Scientist: The target is a helix-turn-helix transcriptional regulator from Streptomyces, possibly just one domain of it.

Target sequence: MPPVRTSNNRTLRDIAGEAREVIERGVEDPDISPVLIARTLGISVRTLHRSFSTTGESVMALVRRRRLQKAHEDLVQSGDIAKVSEIAARWLFSDASHFIRNFKSIYGATPAAYLRSLKNTRDS

Starting nanobody, numbered sequentially along the chain: QVQLQESGGGLVQAGDSLRLSCAASGRNLNAYFIGWFRQAPGKEREFVAGINLLVDITHYADFVKGRFTISRDNVKNTVYLQMNSLKPEDTAVYYCAAVRIGYDFGSPSGYAYWGQGTQVTVSS

A model of the two together, with the target as the first chain:
């Protein structure tokens, strides 16, 4: 029986939106989990998963995507391929190879190729 | 805020080529991925091809099989879809759409801005 119970007009869409805010604030927290997010929102883990059932990605898939987006921001800002391992570690990817595969899946190129393309389009 | 306007659709015979245009206007366009989707009668919209406007990296659906090429004119802020070797099964309304870079570019549900669509009809 959950220790916190709050009854109100919250829809599953409202809950998903609240969860996204919790994830954004906790994106650097290595302990973020469905249990922690649900507890923060005063709901069950089951309700949390149900709020994401129609979104096309799980709660933890969203956490990983937000981390990847933050890593992308750091990479673009630095412009320095030598920072890839450091950036991957900051955003809690298990190793550089895992980071590179995930980055390529979303952004279409390895971090090195991406930075080369960025330099070419800026043409400064 | 981004506005998108498609053009270039029409009626062609199998084996022919068409070039679709997506004229984009708005603020900070280089923060966006421009995707082409198509929708045949009775089917859901499906991703065709897209381009990351920050770095010009391109993506193609598997069914394209090298027949379509996406490109852009940086001066005109226009994205082109060159469609070669057209088949009757390519008949659809084609839409261009914009989503922030780093989001799932293959899912139409995440795209915030859509053009009105342009009809492509390929007769046998």
């Amino acid at each position: 029986m959950p220790p916190v119970r709050t009854s109100n007009n919250r829809t599953l869409r409202d809950i998903a939106g609240e969860a996204r805010e919790v994830i954004e604030r906790g994106v650097e927290d290595p302990d973020i989990s469905p249990v922690l997010i649900a507890r923060t929102l005063g709901i069950s883990v089951r309700t949390l998963h149900r709020s994401f059932s129609t979104t096309g990605e799980s709660v933890m898939a969203l956490v990983r995507r937000r981390r990847l987006q933050k890593a992308h921001e750091d990479l673009v800002q630095s412009g320095d391929i030598a920072k890839v391992s450091e950036i991957a570690a900051r955003w809690l990817f298990s190793d550089a190879s895992h980071f590179i595969r995930n980055f390529k899946s979303i952004y279409g190129a390895t971090p090195a190729a991406y930075l080369r393309s960025l330099k070419n389009t800026r043409d400064s | 805020q981004v506005q998108l306007q498609e053009s270039g659709g029409g009626l062609v015979q199998a084996g022919d080529s068409l070039r679709l245009s997506c004229a984009a206007s708005g603020r900070n366009l280089n923060a966006y991925f421009i995707g082409w989707f198509r929708q045949a009668p009775g089917k859901e919209r499906e991703f065709v091809a897209g381009i990351n406007l920050l770095v010009d990296i391109t993506h193609y659906a598997d069914f394209v099989k090298g027949r379509f090429t996406i490109s852009r004119d940086n001066v005109k802020n226009t994205v082109y879809l060159q469609m070669n070797s057209l088949k009757p099964e390519d008949t659809a309304v084609y839409y261009c759409a914009a989503v922030r870079i780093g989001y799932d570019f293959g899912s139409p549900s995440g795209y915030a801005y859509w053009g009105q669509g342009t009809q492509v009809t390929v007769s046998s």

Colleague: All the structures and binding outcomes here are computer predictions, and none has been measured.

Scientist: What does L54Y do, in the nanobody's CDR2?

Colleague: It is computed to be strongly unfavorable. The leucine rests against target L118, and its backbone hydrogen-bonds to target T121. With tyrosine, the complex has no reliable predicted arrangement. A long, rigid ring may not fit where the leucine meets this helix. The starting design remains the baseline.

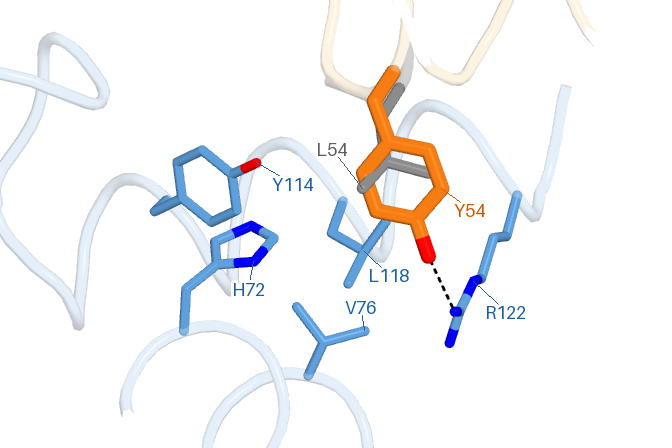
L54Y is shown near target H72, Y114 and L118, with the old side chain in gray, the new one in orange and target residues in blue. These views use one predicted model apiece and draw its polar contacts as dashes; the text counts only contacts that most of the models share.

Scientist: And A31K, in CDR1?

Colleague: That substitution is computed to be favorable, so it enters the baseline. Neither the alanine nor the lysine makes lasting contact with the target, which leaves the gain unexplained.

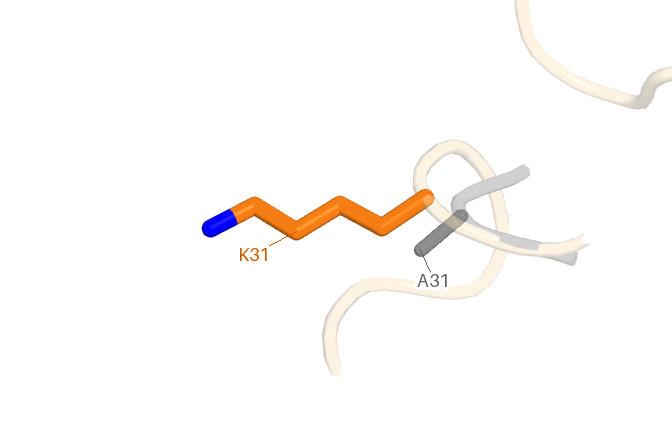
A31K is shown with no target residue near enough to draw.

Scientist: How does V55I+H59L+G102W fare, spanning CDR2 and CDR3?

Colleague: This mutant is computed to be highly unfavorable and is dropped. In the baseline, V55 nestles against target Y114, S117 and L118, H59 grazes target Y107 and G108, and the backbone of G102 hydrogen-bonds to target Q69. The mutant cannot be placed on the target with any certainty. Tryptophan could crowd the space that glycine leaves open, or restrict the loop's shape, but no single substitution can be blamed.

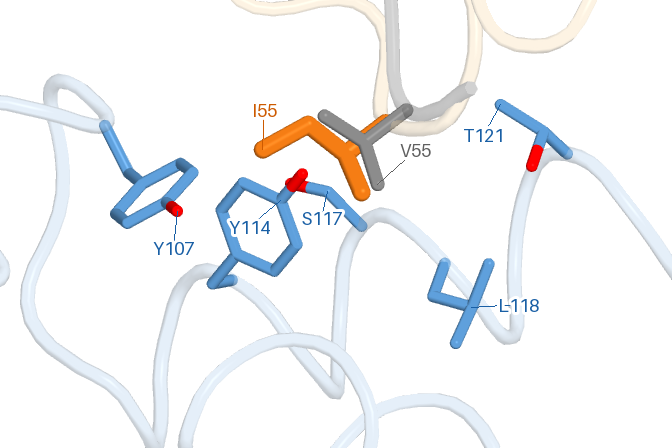
V55I is overlaid on the earlier design's pose, beside target Y114, S117 and L118.

Scientist: What about V55T+S107K+G110N, also in CDR2 and CDR3?

Colleague: The combination is computed to be favorable, and all three substitutions carry forward. T55 keeps the valine's contacts with target Y114, S117 and L118. Threonine has nearly the same shape, and its hydroxyl may suit a patch that is partly polar. Nanobody positions 107 and 110 have no persistent hold on the target before or after.

Other CDR3 contacts do change. Nanobody Y103 gives up its contact with target Q69 and gains a hydrogen bond to target R65, while nanobody F105 settles against target I106 and G108. The loop may be better seated, though the credit belongs to the group.

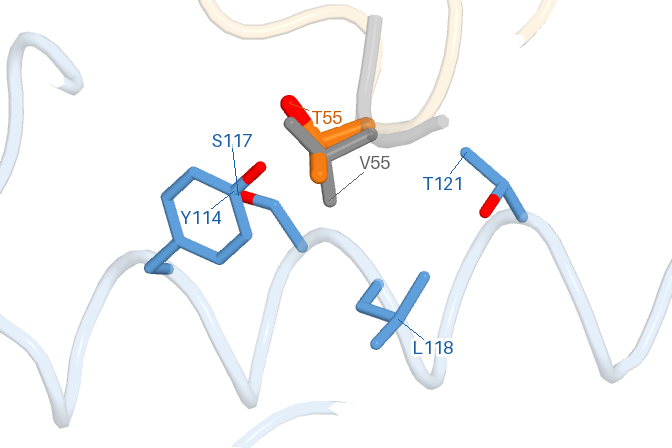
V55T is shown with target Y114, S117, L118 and T121.

Scientist: How about I57V, in CDR2?

Colleague: Small as the change is, it is computed to be strongly unfavorable, so isoleucine stays. I57 lies against target Y114 and S117. Valine keeps Y114 but loses S117, and touches G108 and A109 in a target loop instead. Isoleucine's extra carbon probably provides reach to the helix that those loop contacts cannot replace.

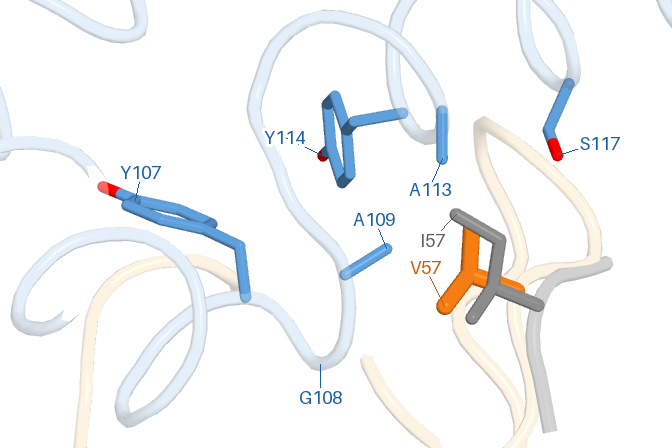
I57V is shown among target G108, A109, Y114 and S117.

Scientist: What happens with Y103R, in CDR3?

Colleague: Arginine there is computed to be very unfavorable, and the baseline stands. The tyrosine both leans on target R65 and hydrogen-bonds to it, whereas the mutant has no dependable binding geometry. A likely reason is that it removes the ring and sets one positive charge against another.

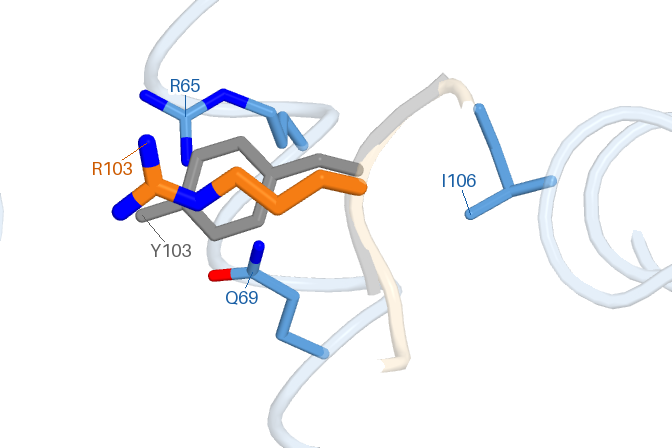
Y103R is overlaid on the earlier design's pose, near target R65, Q69 and I106.

Scientist: And I101M, in the same loop?

Colleague: It is computed to be unfavorable and is not kept. I101 sits against the ring of target Y107. Methionine loses that contact, and its backbone hydrogen-bonds to target Q69 instead. Meanwhile, nanobody G102 loses its own bond to Q69, and nanobody F105 parts from target G108. Both side chains are hydrophobic, so the stiffer, branched shape of isoleucine may be what holds the loop in register.

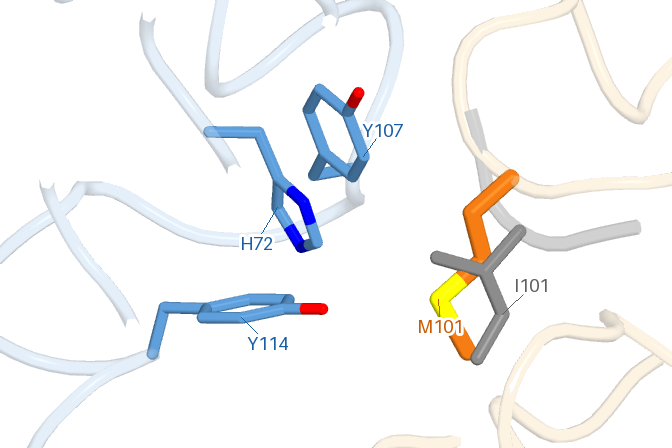
I101M is shown with target H72, Y107 and Y114.

Scientist: What comes of I57V+I101T+Y103R?

Colleague: Together they are computed to be strongly unfavorable, and none is adopted. The original residues touch target Y114 and S117 from position 57, Y107 from 101, and R65 from 103. No convincing complex emerges for the mutant. I57V and Y103R are each very costly alone, so this says little about threonine at 101.

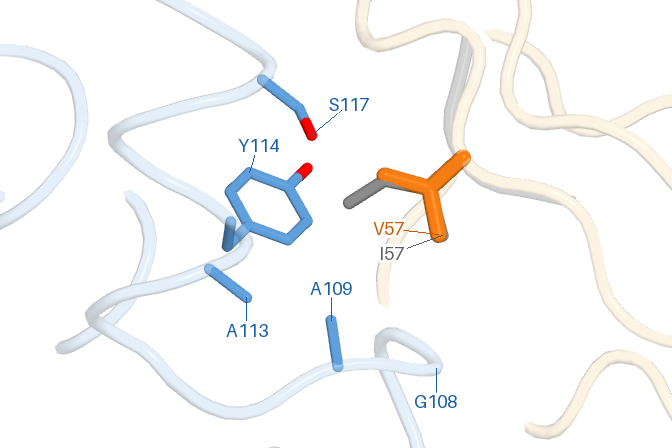
I57V is overlaid on the earlier design's pose, near target A109, Y114 and S117.

Scientist: What does G106L do, in CDR3?

Colleague: This one is computed to be favorable and joins the baseline. Neither glycine nor leucine engages the target consistently, so the contacts offer no explanation. Replacing glycine narrows the shapes a backbone can take, which might steady the loop next to nanobody F105, but that is conjecture.

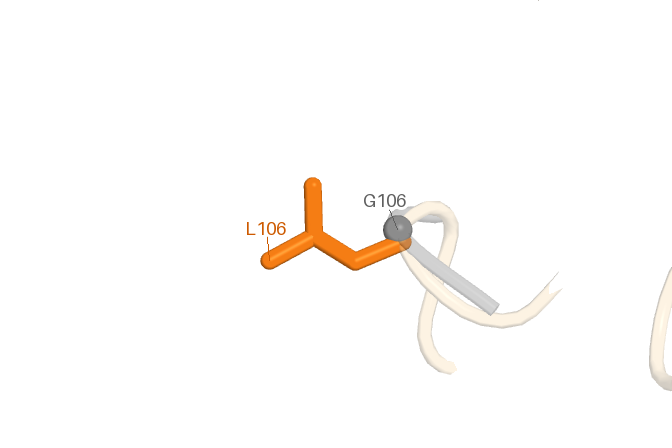
G106L is shown with no target residue close enough to include.

Scientist: How does T55V+D56G+F105W turn out, across CDR2 and CDR3?

Colleague: The set is computed to be unfavorable, leaving the baseline as it is. Back at 55, valine keeps the contacts with target Y114, S117 and L118 and adds a backbone hydrogen bond to target T121. Nanobody L54 also reaches target V76. However, glycine at 56 loses the aspartate's contact with T121. Tryptophan at 105 trades the phenylalanine's packing against target I106 and G108 for a hydrogen bond to the I106 backbone. The lost packing may outweigh the new bonds, though the three effects cannot be separated.

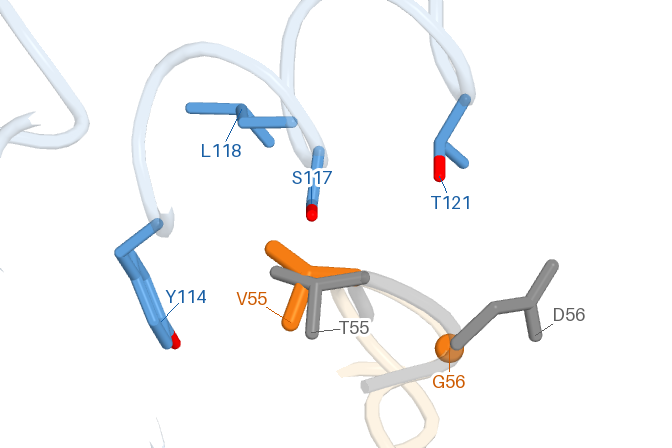
T55V and D56G are shown with target Y114, S117, L118 and T121.

Scientist: What about I101D?

Colleague: Aspartate is computed to be highly unfavorable, so I101 remains. It still touches target Y107, as isoleucine does, and adds a hydrogen bond to target Y114. But N52, in the nanobody's CDR2, loses its bond to that same tyrosine, so the new bond is only an exchange. Tucking a charge among aromatic rings probably also carries a cost in lost hydration. Taken with methionine, this suggests the position needs both nonpolar character and the appropriate shape.

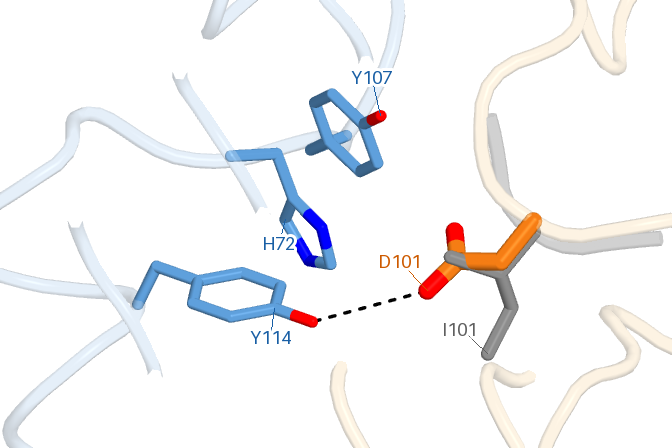
I101D is shown beside target H72, Y107 and Y114.

Scientist: And Y103F?

Colleague: The substitution is computed to be neutral, and the baseline keeps tyrosine. Phenylalanine loses the hydrogen bond to target R65 but still lies against it. That points to the ring as the useful part, as aromatic faces generally pair well with arginine, and the hydroxyl appears dispensable.

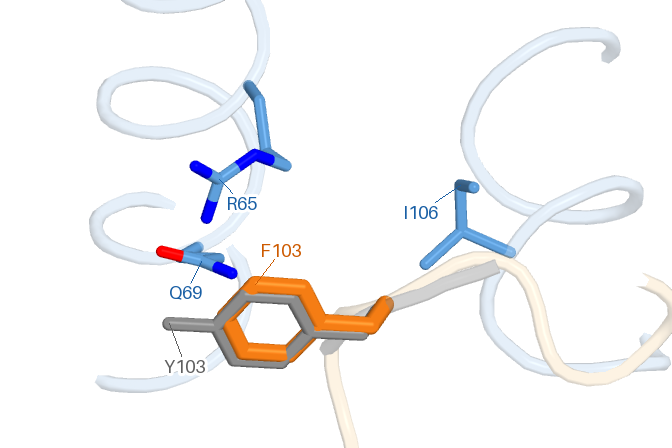
Y103F is shown with target R65, Q69 and I106.

Scientist: What does K107L do, in the nanobody's CDR3?

Colleague: It too is computed to be neutral, and lysine stays. The lysine only brushes G56 in a target loop, and leucine makes no regular contact. This peripheral position seems indifferent to the swap of a charged side chain for a greasy one.

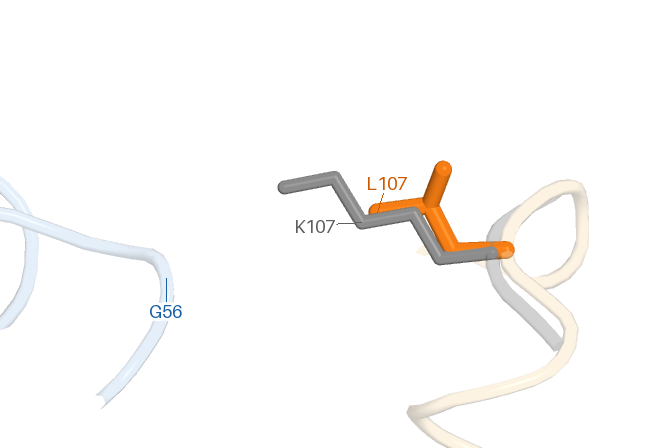
K107L is shown near target G56.

Scientist: How does Y103E fare?

Colleague: Glutamate is computed to be unfavorable and is left out. It replaces the tyrosine's packing and hydrogen bond with a salt bridge to target R65. Nanobody L54 picks up target V76, while nanobody F105 loses target G108. Charge may explain why glutamate does less harm than arginine, but only the aromatic residues hold the baseline's level. An exposed salt bridge competes with water and apparently cannot make up for the ring.

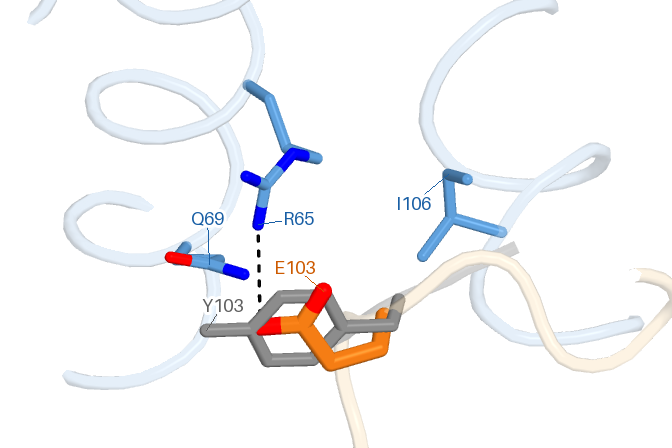
Y103E is shown beside target R65, Q69 and I106.

Scientist: And F105I, in the nanobody's CDR3?

Colleague: That mutant is computed to be strongly unfavorable, so phenylalanine is retained. Its ring covers target I106 and G108, and with isoleucine the nanobody's placement becomes uncertain. A broad, flat ring can probably lie close to the backbone around a glycine in a way that a shorter, branched side chain cannot.

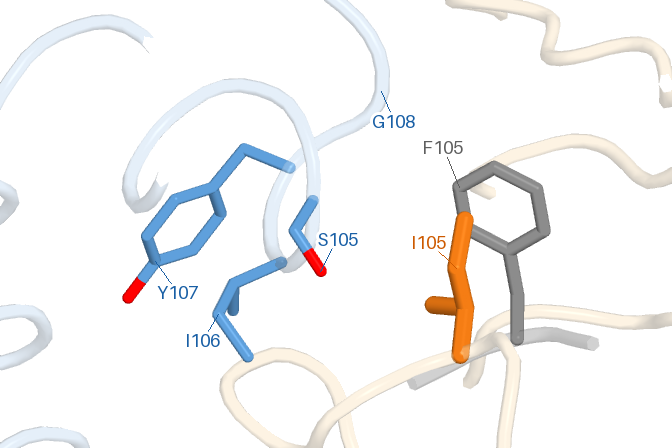
F105I is overlaid on the earlier design's pose, near target S105, I106, Y107 and G108.

Scientist: Which design comes out best overall?

Colleague: The one carrying A31K+V55T+G106L+S107K+G110N. Its predicted binding is far better than the starting design's, and its interface is modelled with confidence.

Final sequence: QVQLQESGGGLVQAGDSLRLSCAASGRNLNKYFIGWFRQAPGKEREFVAGINLLTDITHYADFVKGRFTISRDNVKNTVYLQMNSLKPEDTAVYYCAAVRIGYDFLKPSNYAYWGQGTQVTVSS

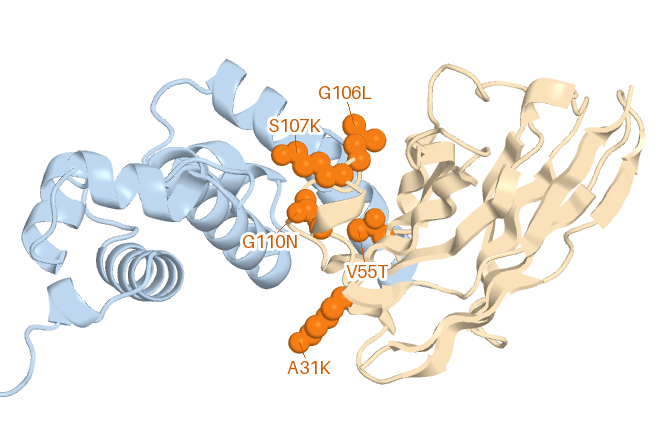
The whole final complex is shown with the target in pale blue, the nanobody in pale orange and the side chains that differ from the start as orange spheres.

Scientist: So what does this target want from a binder?

Colleague: The predictions favor a close fit of CDR2 against the target helix bearing Y114, S117, L118 and T121. That means leucine at 54, a small branched residue such as threonine at 55, and isoleucine's full reach at 57. In support, nanobody N52 hydrogen-bonds to Y114 and D56 touches T121.

In CDR3, they favor isoleucine at 101 against target Y107, with the G102 backbone bonded to target Q69. Position 103 needs an aromatic ring against target R65, either tyrosine or phenylalanine, and 105 suits phenylalanine over target I106 and G108. Away from these contacts, lysine at 31 and leucine at 106 are predicted to help, and 107 takes lysine or leucine.

The things to avoid are a bulky tyrosine at 54, a shorter side chain at 57, a flexible or acidic one at 101, a charge at 103, especially a positive one, and loss of the ring at 105. Here the predictions favor keeping well-fitted packing over trading it for a new hydrogen bond or salt bridge.